A tyrosine on a β-strand of blasticidin-S acetyltransferase marks the site considered here: it offers a 64-residue minibinder both a backbone to pair with and an aromatic ring to lean against. All structures and binding effects that follow are inferred by computation, and none has been observed in an experiment.

Target sequence: MLSLPRLQTVNDERSPALRALRRTPVMEARPLEVYATYACGERGELAGGLVGHVQWQWLHVDLLWVDAGARGAGLGSRLIARAEARAREEFGCIGSQVETWDFQAPGFYQRVGYRLAASIPDYPPGITSHLLVKEL

Starting binder: REIIEPEVRPDPNPPPDPGIVYFRVYVPPDDPREAAERFAGAVARVLDRGRGARVHVAVVPEGQ

The two are predicted to dock like this:
């Protein structure tokens, strides 16, 4: 059972805790940090790729794709491992998250160490969306 | 298969186009250009979603 959403979502600018939090480096306004990596086959063709972005020391995996002809050889796990290493080492990320639909490959993310954090049914209608997370 | 980790940065001197955000993908000169171009297109489409702004991504040789 999900708890009720918090009724108070208004940011109180007079709060000492909020003012202190806004002064931390992680909460300062920053340009969008984009991470990208891709793989080529022997003929130079695009075989797969990952696109993500970093916010508040979390990697957000926006796209992970492996061409049908390149599947079954661990390319997806190698792409995400590279992204995680760089997220940790260059961007100081403490976590990673991805949102995926129930008919996609959620088993792949679980095999590489993600766990289910939340599910939203009927988003879109008839499909359950899953938020998966991993500590880095 | 060979994995490439290009640097992706906001354009340091973007054209003054309202509603467009510019990025550069820096690739080694002897990497497959066609694959890099196709991937840059995918980056643009992913970043474009949910931002309320158009995203343009260019492939640039490293060192330029």
């Amino acid at each position: 059972m999900l708890s009720l959403p918090r009724l108070q979502t208004v940011n109180d600018e007079r709060s000492p805790a909020l003012r202190a939090l806004r002064r931390t480096p992680v909460m300062e306004a920053r340009p969008l940090e984009v991470y990208a990596t891709y793989a080529c086959g022997e003929r130079g063709e695009l075989a797969g790729g990952l696109v993500g972005h970093v916010q508040w020391q979390w990697l957000h995996v926006d796209l992970l794709w492996v061409d049908a002809g390149a599947r079954g050889a661990g390319l997806g796990s190698r792409l995400i491992a590279r992204a995680e290493a760089r997220a940790r080492e260059e961007f100081g990320c403490i976590g990673s998250q991805v949102e995926t639909w129930d008919f996609q490959a959620p088993g792949f993310y679980q095999r590489v160490g993600y766990r289910l954090a939340a599910s939203i049914p009927d988003y879109p209608p008839g499909i359950t969306s899953h938020l998966l997370v991993k500590e880095l | 298969r060979e994995i490439i980790e290009p640097e992706v940065r906001p354009d340091p001197n973007p054209p003054p186009d309202p509603g467009i955000v510019y990025f550069r993908v820096y690739v080694p000169p002897d990497d497959p250009r066609e694959a890099a171009e196709r991937f840059a297109g995918a980056v643009a489409r992913v970043l474009d979603r949910g931002r309320g702004a158009r995203v343009h991504v260019a492939v640039v040789p490293e060192g330029q």

That tyrosine is the target's Tyr38. The binder's first strand pairs with the target backbone at Tyr38 and Cys40, while binder Ile3 and Glu5 reach toward a target helix carrying Arg82. The binder's helix lies across the target's sheet, over Val34, Ala36, Leu46 and Val51. Each round modifies the working design, meaning the best variant so far, and is judged against it.

Round 1 makes the substitution E5F in the loop after the binder's first strand, where Glu5 hydrogen-bonds to target Tyr35 and forms a salt bridge with target Arg82. The variant is a poorer predicted binder. The model cannot place it reliably, so its contacts are unknown. Phenylalanine has neither the charge nor the hydrogen-bonding groups of glutamate, which probably explains the decline. The starting sequence remains the working design.

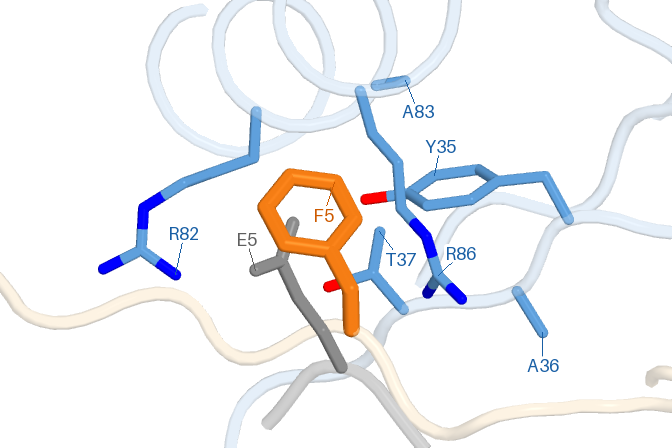
E5F laid onto the earlier pose near target Tyr35, Arg82 and Arg86, with the old side chain gray, the new one orange and target residues blue. Only one of the repeated predictions is pictured each time, with dashes for its possible hydrogen bonds; the discussion ignores those that don't recur across predictions.

Round 2 combines E5L with F39S. Besides Glu5, this replaces the binder helix's Phe39, which rests on target Ala36, Thr37, Tyr38, Leu46 and Val51. The modelled interaction gets much weaker, and no dependable pose emerges. Serine is too small and polar to cover that patch, and leucine cannot form a salt bridge. Both losses plausibly matter, but their shares cannot be separated.

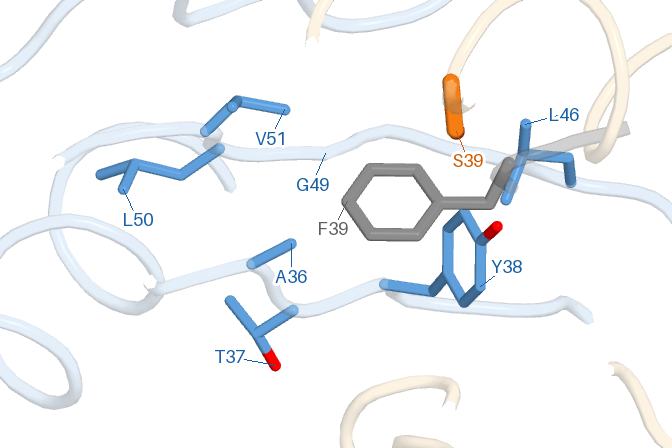
F39S beside target Ala36, Tyr38, Leu46 and Val51.

Round 3 tries R51K in the binder's helix, where Arg51 only grazes target Leu32. The substitution is predicted to be tolerated, with no clear change. Lys51 makes no lasting contact with the target, and trading one long, positive side chain for another at the rim seems to matter little. The working design keeps its arginine.

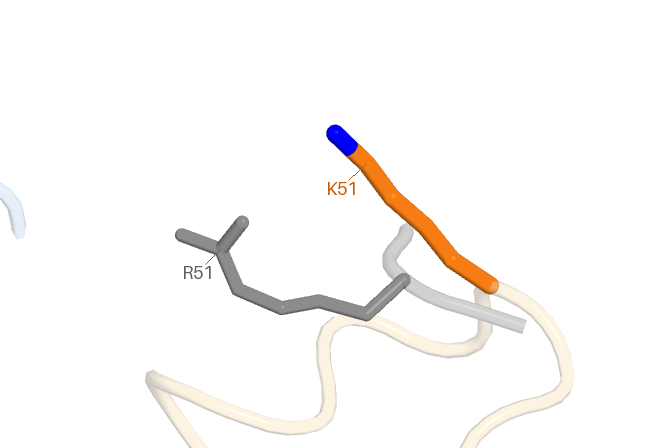
R51K, with the old binder laid onto the new pose and no target residue near enough to draw.

Round 4 introduces A35Y at a binder helix position whose methyl group sits against target Leu46. By the model, this variant is less likely to bind. Its position on the target is uncertain, so the cause can only be guessed: a space that suits alanine may have no room for a tyrosine ring. Ala35 stays.

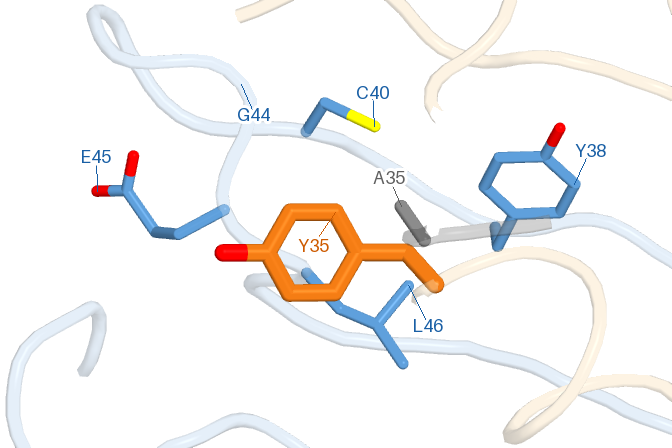
A35Y near target Tyr38, Cys40, Gly44 and Leu46.

Round 5 makes G50V further along the binder's helix, where Gly50 has no consistent contact with the target. The result is a better predicted binder. Val50 reaches target Leu32 and His53. Elsewhere, binder Glu5 settles against target Tyr35, while binder Glu2 loses its backbone hydrogen bond to target Cys40. The valine probably helps by covering surface that glycine, lacking a side chain, leaves open. G50V joins the working design.

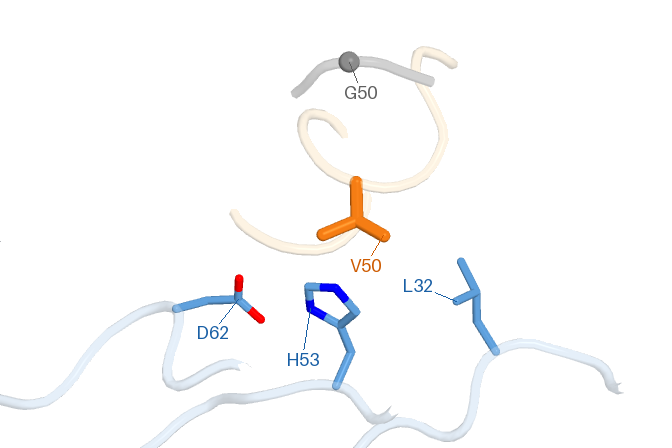
G50V, with the old binder laid onto the new pose, near target Leu32, His53 and Asp62.

Round 6 pairs I4Q with E5D. Binder Ile4 hydrogen-bonds through its backbone to target Thr37 and Tyr38 and lies against the latter. Binder Glu5 now engages target Tyr35 and forms salt bridges with Arg82 and Arg86. Together the substitutions are predicted to be damaging.

Gln4 keeps the isoleucine's contacts, as might be expected where the backbone supplies the hydrogen bonds. Asp5 holds on to target Arg82 and bonds to Thr37, but gives up Tyr35 and Arg86. Aspartate's shorter reach is a plausible cause, although the more polar side chain at position 4 may also cost something. Neither is kept.

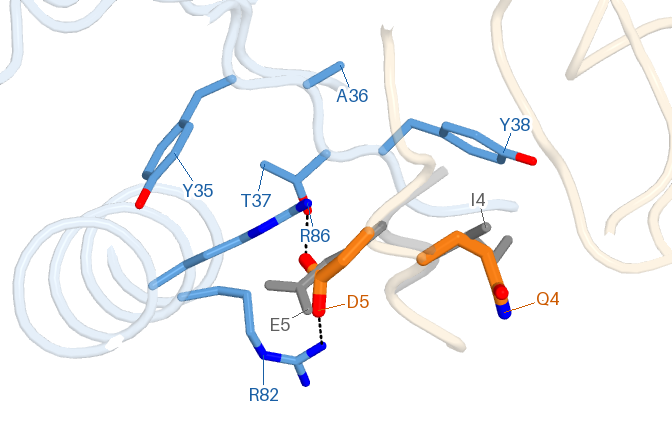
I4Q and E5D with target Tyr35, Thr37, Tyr38, Arg82 and Arg86.

Round 7 tests V46M, replacing a valine on the binder's helix that touches target Val51 and Asp62. The modelled interaction gets weaker. Met46 has the same partners, so the local contacts do not explain the result. Further away, binder Glu2 regains its bond to target Cys40, but binder Glu5 no longer rests on target Tyr35 and binder Asp31 loses a hydrogen bond to target Tyr38. The longer side chain may shift the whole binder a little. Val46 is retained.

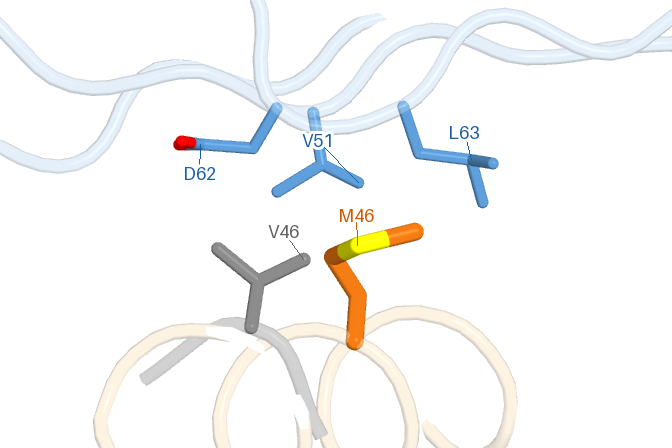
V46M against target Val51, Asp62 and Leu63.

Round 8 applies E5D with L47F. Binder Glu5 interacts with target Tyr35, Arg82 and Arg86, and Leu47 on the binder's helix lies against target Val34. This variant is far less likely to bind, by the model, which finds no convincing arrangement for the complex. The drop exceeds that of round 6, which also includes E5D. That suggests a rigid aromatic ring fits poorly over Val34, though L47F is not tested alone. The pair is dropped.

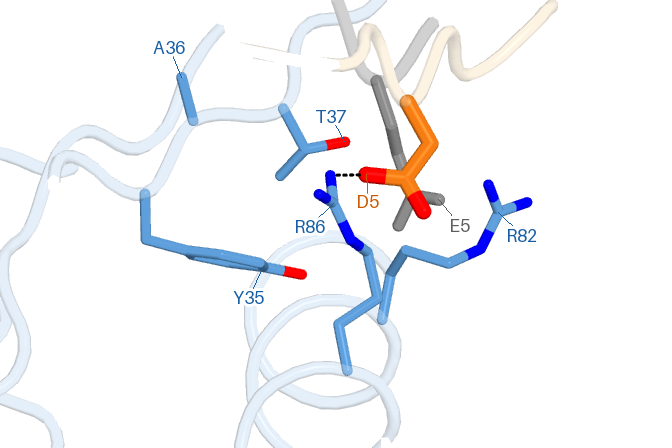
E5D near target Tyr35, Thr37, Arg82 and Arg86.

Round 9 makes P32L in the loop before the binder's helix, where Pro32 nestles against target Cys40 and Gly44. The variant is a poorer predicted binder. Leu32 finds no stable partner, and binder Asp31 loses its hydrogen bond to target Tyr38. New hydrogen bonds from binder Arg1 and Glu2 to the target backbone, at Gly69 and Cys40 respectively, do not compensate. Proline's ring probably holds the loop in a shape that meets the target, and it stays.

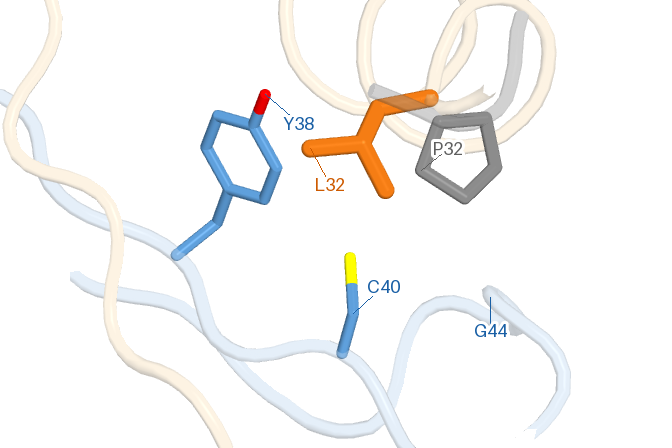
P32L beside target Tyr38, Cys40 and Gly44.

Round 10 tries L47K, replacing the binder leucine that covers target Val34. The substitution is predicted to be severely damaging. There is no trustworthy pose to inspect, but burying a charge against a nonpolar valine is generally costly. Read alongside round 8, this suggests that the position depends on both the hydrophobicity and the shape of leucine. The working design is unchanged.

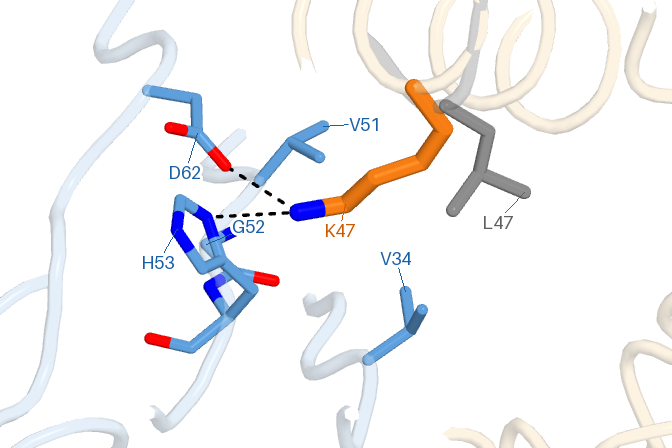
L47K near target Val34, Val51 and His53.

Round 11 introduces V50E where the binder's valine meets target Leu32 and His53. The modelled interaction gets weaker. Glu50 still touches His53, but it loses Leu32 and brings its negative charge close to target Asp62. Binder Glu2 recovers its bond to target Cys40, and binder Glu5 stops resting on target Tyr35. Charge repulsion and reduced nonpolar contact are the likely costs, and Val50 remains.

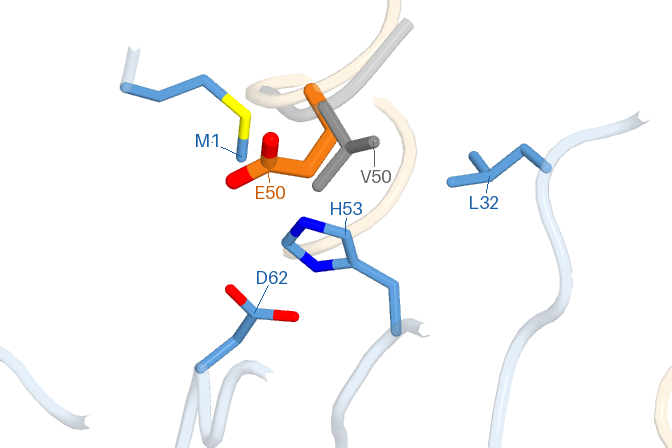
V50E with target Leu32, His53 and Asp62.

Round 12 makes R51L. In the working design, binder Arg51 now lies against target Leu32. The variant is a much better predicted binder. Leu51 touches the same residue, and the only other change brings binder Arg1 near the like-charged target Arg78, so the contacts alone do not account for so large a gain. Leucine plausibly suits a nonpolar neighbor better than either arginine or lysine does, and it is well suited to a helix. The working design now carries G50V and R51L.

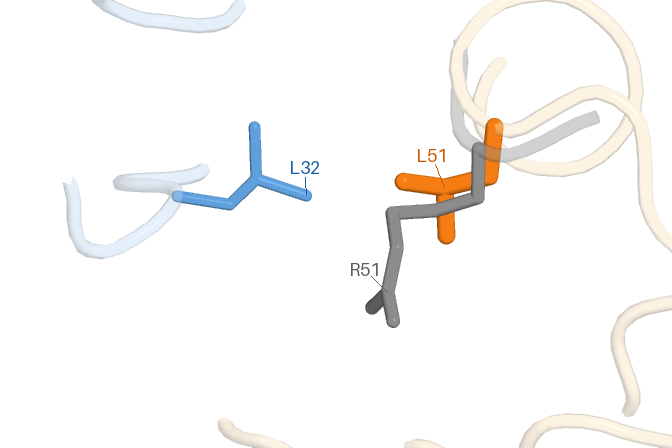
R51L next to target Leu32.

Round 13 tests R49K at a binder helix arginine that hydrogen-bonds to the backbone of target Asp62. By the model, the variant is about as likely to bind as before. Lys49 has no persistent target contact, while binder Arg1 moves away from target Arg78 and onto Ala70. The lost hydrogen bond appears to be worth little, or else that shift offsets it. The substitution is not carried forward.

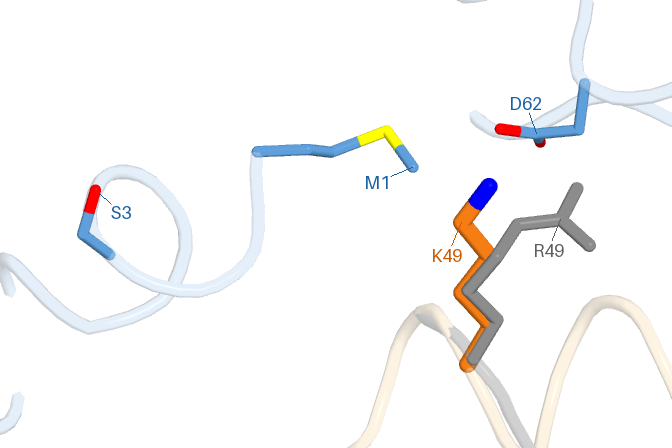
R49K near target Met1, Ser3 and Asp62.

Round 14 places P6Y in the loop between the binder's first two strands, where Pro6 sits on target Ala36 and Tyr38. The outcome is a far poorer predicted binder. Tyr6 keeps contact with Tyr38 but loses Ala36, and binder Phe39 comes away from target Leu46. Binder Arg1 also leaves target Arg78, which does not rescue the variant. A bulky ring in place of compact, rigid proline probably disturbs both this loop and the seating of the helix. Pro6 is kept.

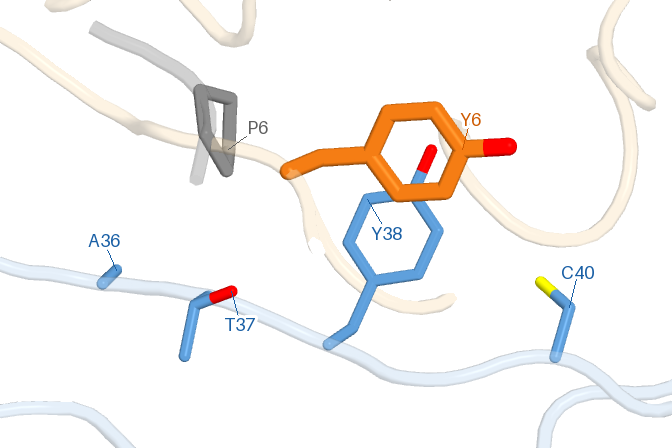
P6Y beside target Ala36, Thr37 and Tyr38.

Round 15 makes F23Y on the binder's third strand, where Phe23 lightly brushes target Leu32 and Val34. The modelled interaction is essentially unchanged. Tyr23 makes the same glancing contacts, so its hydroxyl seems neither to clash nor to find a useful partner. The working design retains phenylalanine.

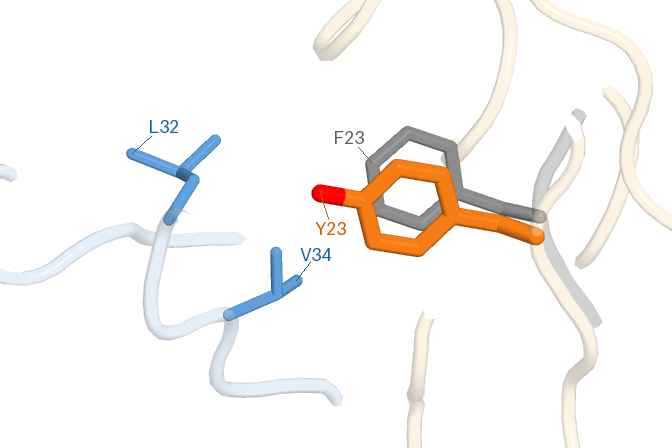
F23Y near target Leu32 and Val34.

Round 16 combines F23Y with V50H. Binder Phe23 skims target Leu32 and Val34, and binder Val50 at this point rests on target His53. The combination is predicted to be damaging. Tyr23 now only grazes Val34, whereas His50 touches target Leu32, His53 and Asp62 and hydrogen-bonds to both His53 and Asp62.

Since F23Y alone is neutral, the histidine is the likelier cause, although its richer contacts do not show why. The new hydrogen bonds may fail to repay the cost of stripping water from polar groups. Together with the glutamate result, this points to a preference for a compact nonpolar residue at position 50. Neither substitution is adopted.

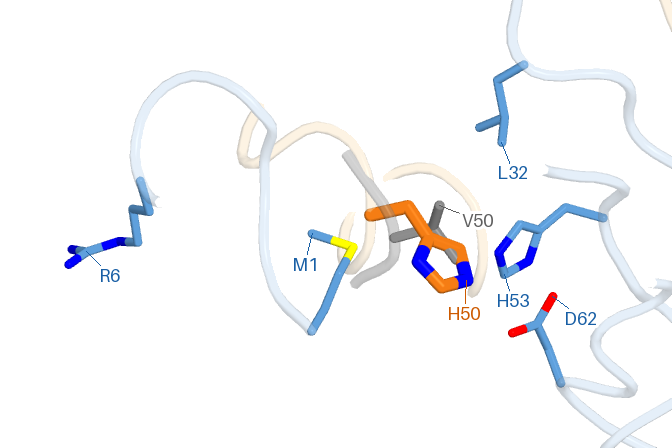
V50H with target Leu32, His53 and Asp62.

Round 17 pairs D31A with A42I. Binder Asp31, in a loop, touches and hydrogen-bonds to target Tyr38, and Ala42 on the binder's helix contacts target Trp65. This variant is more likely to bind, by the model.

Ala31 scarcely reaches Tyr38, and Ile42 lies against Trp65. Binder Arg1 moves from target Arg78 to Ala70, and binder Glu2 again pairs with the backbone of target Cys40. Isoleucine may cover more of the tryptophan ring, and removing a partly buried carboxylate may also help, but neither substitution can be credited alone. Both enter the working design.

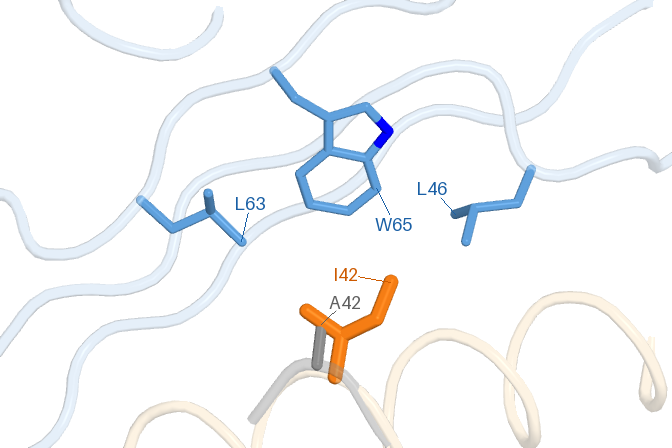
A42I near target Leu46, Leu63 and Trp65.

Round 18 tries I3E on the binder's first strand, where Ile3 lies against Leu75, Arg78, Leu79 and Arg82 of the target helix. The substitution is predicted to be tolerated, with no clear gain or loss. Glu3 touches target Ala39, Leu75 and Arg82 and forms salt bridges with Arg78 and Arg82. It gives up Leu79, however, and binder Glu5 loses its own salt bridge to Arg82. The gains and losses appear to cancel on this partly oily, partly positive surface, and Ile3 stays.

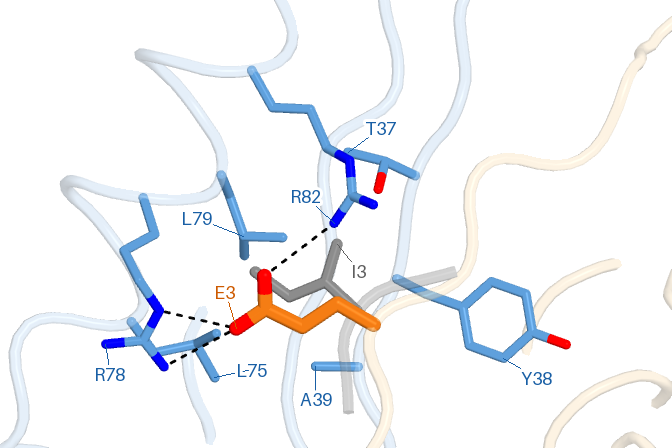
I3E among target Ala39, Leu75, Arg78, Leu79 and Arg82.

The best design of the series is the one from round 17. It carries D31A, A42I, G50V and R51L, has a confidently modelled interface, and is a far better predicted binder than the start.

Final binder: REIIEPEVRPDPNPPPDPGIVYFRVYVPPDAPREAAERFAGIVARVLDRVLGARVHVAVVPEGQ

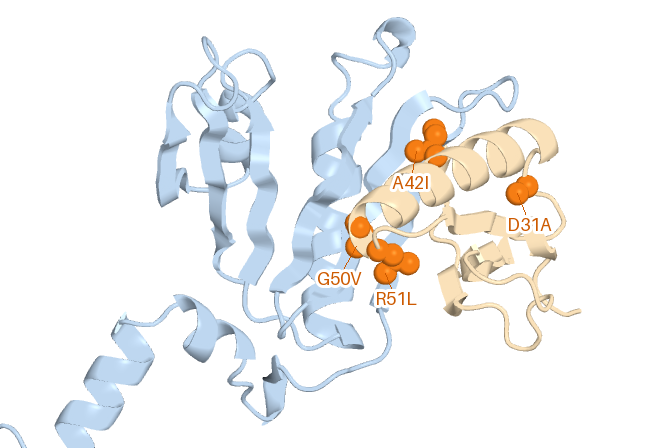
The whole final complex, with the target pale blue, the binder pale orange and the side chains that differ from the start as orange spheres.

The predictions favor a binder that pairs a short strand with the target backbone at Tyr38 and Cys40, through binder positions 2 and 4, and lays a largely nonpolar helix face across the adjoining sheet. Beside the strand, they favor glutamate at position 5, long enough to reach target Tyr35 and Arg82, and proline at positions 6 and 32, where the binder's loops fit closely against the target. Position 3 accepts either isoleucine or glutamate.

Along the binder's helix, the favored pattern is a small Ala35 against target Leu46, an aromatic Phe39 over the patch around target Ala36 and Tyr38, Val46 on target Val51, and Leu47 on target Val34. Aliphatic residues at binder positions 50 and 51, near target His53 and Leu32, give the clearest predicted gains. Binder Ile42 against target Trp65 is favored in combination with Ala31, and conservative swaps at binder positions 23 and 49 make little difference.

The predictions disfavor bulkier replacements at binder positions 6, 35 and 46, lysine at 47, polar or acidic side chains at 50, and loss of either interface proline. An added hydrogen bond or salt bridge does not by itself signal improvement here: a nonpolar side chain sized to its patch is the more promising route to stronger predicted binding.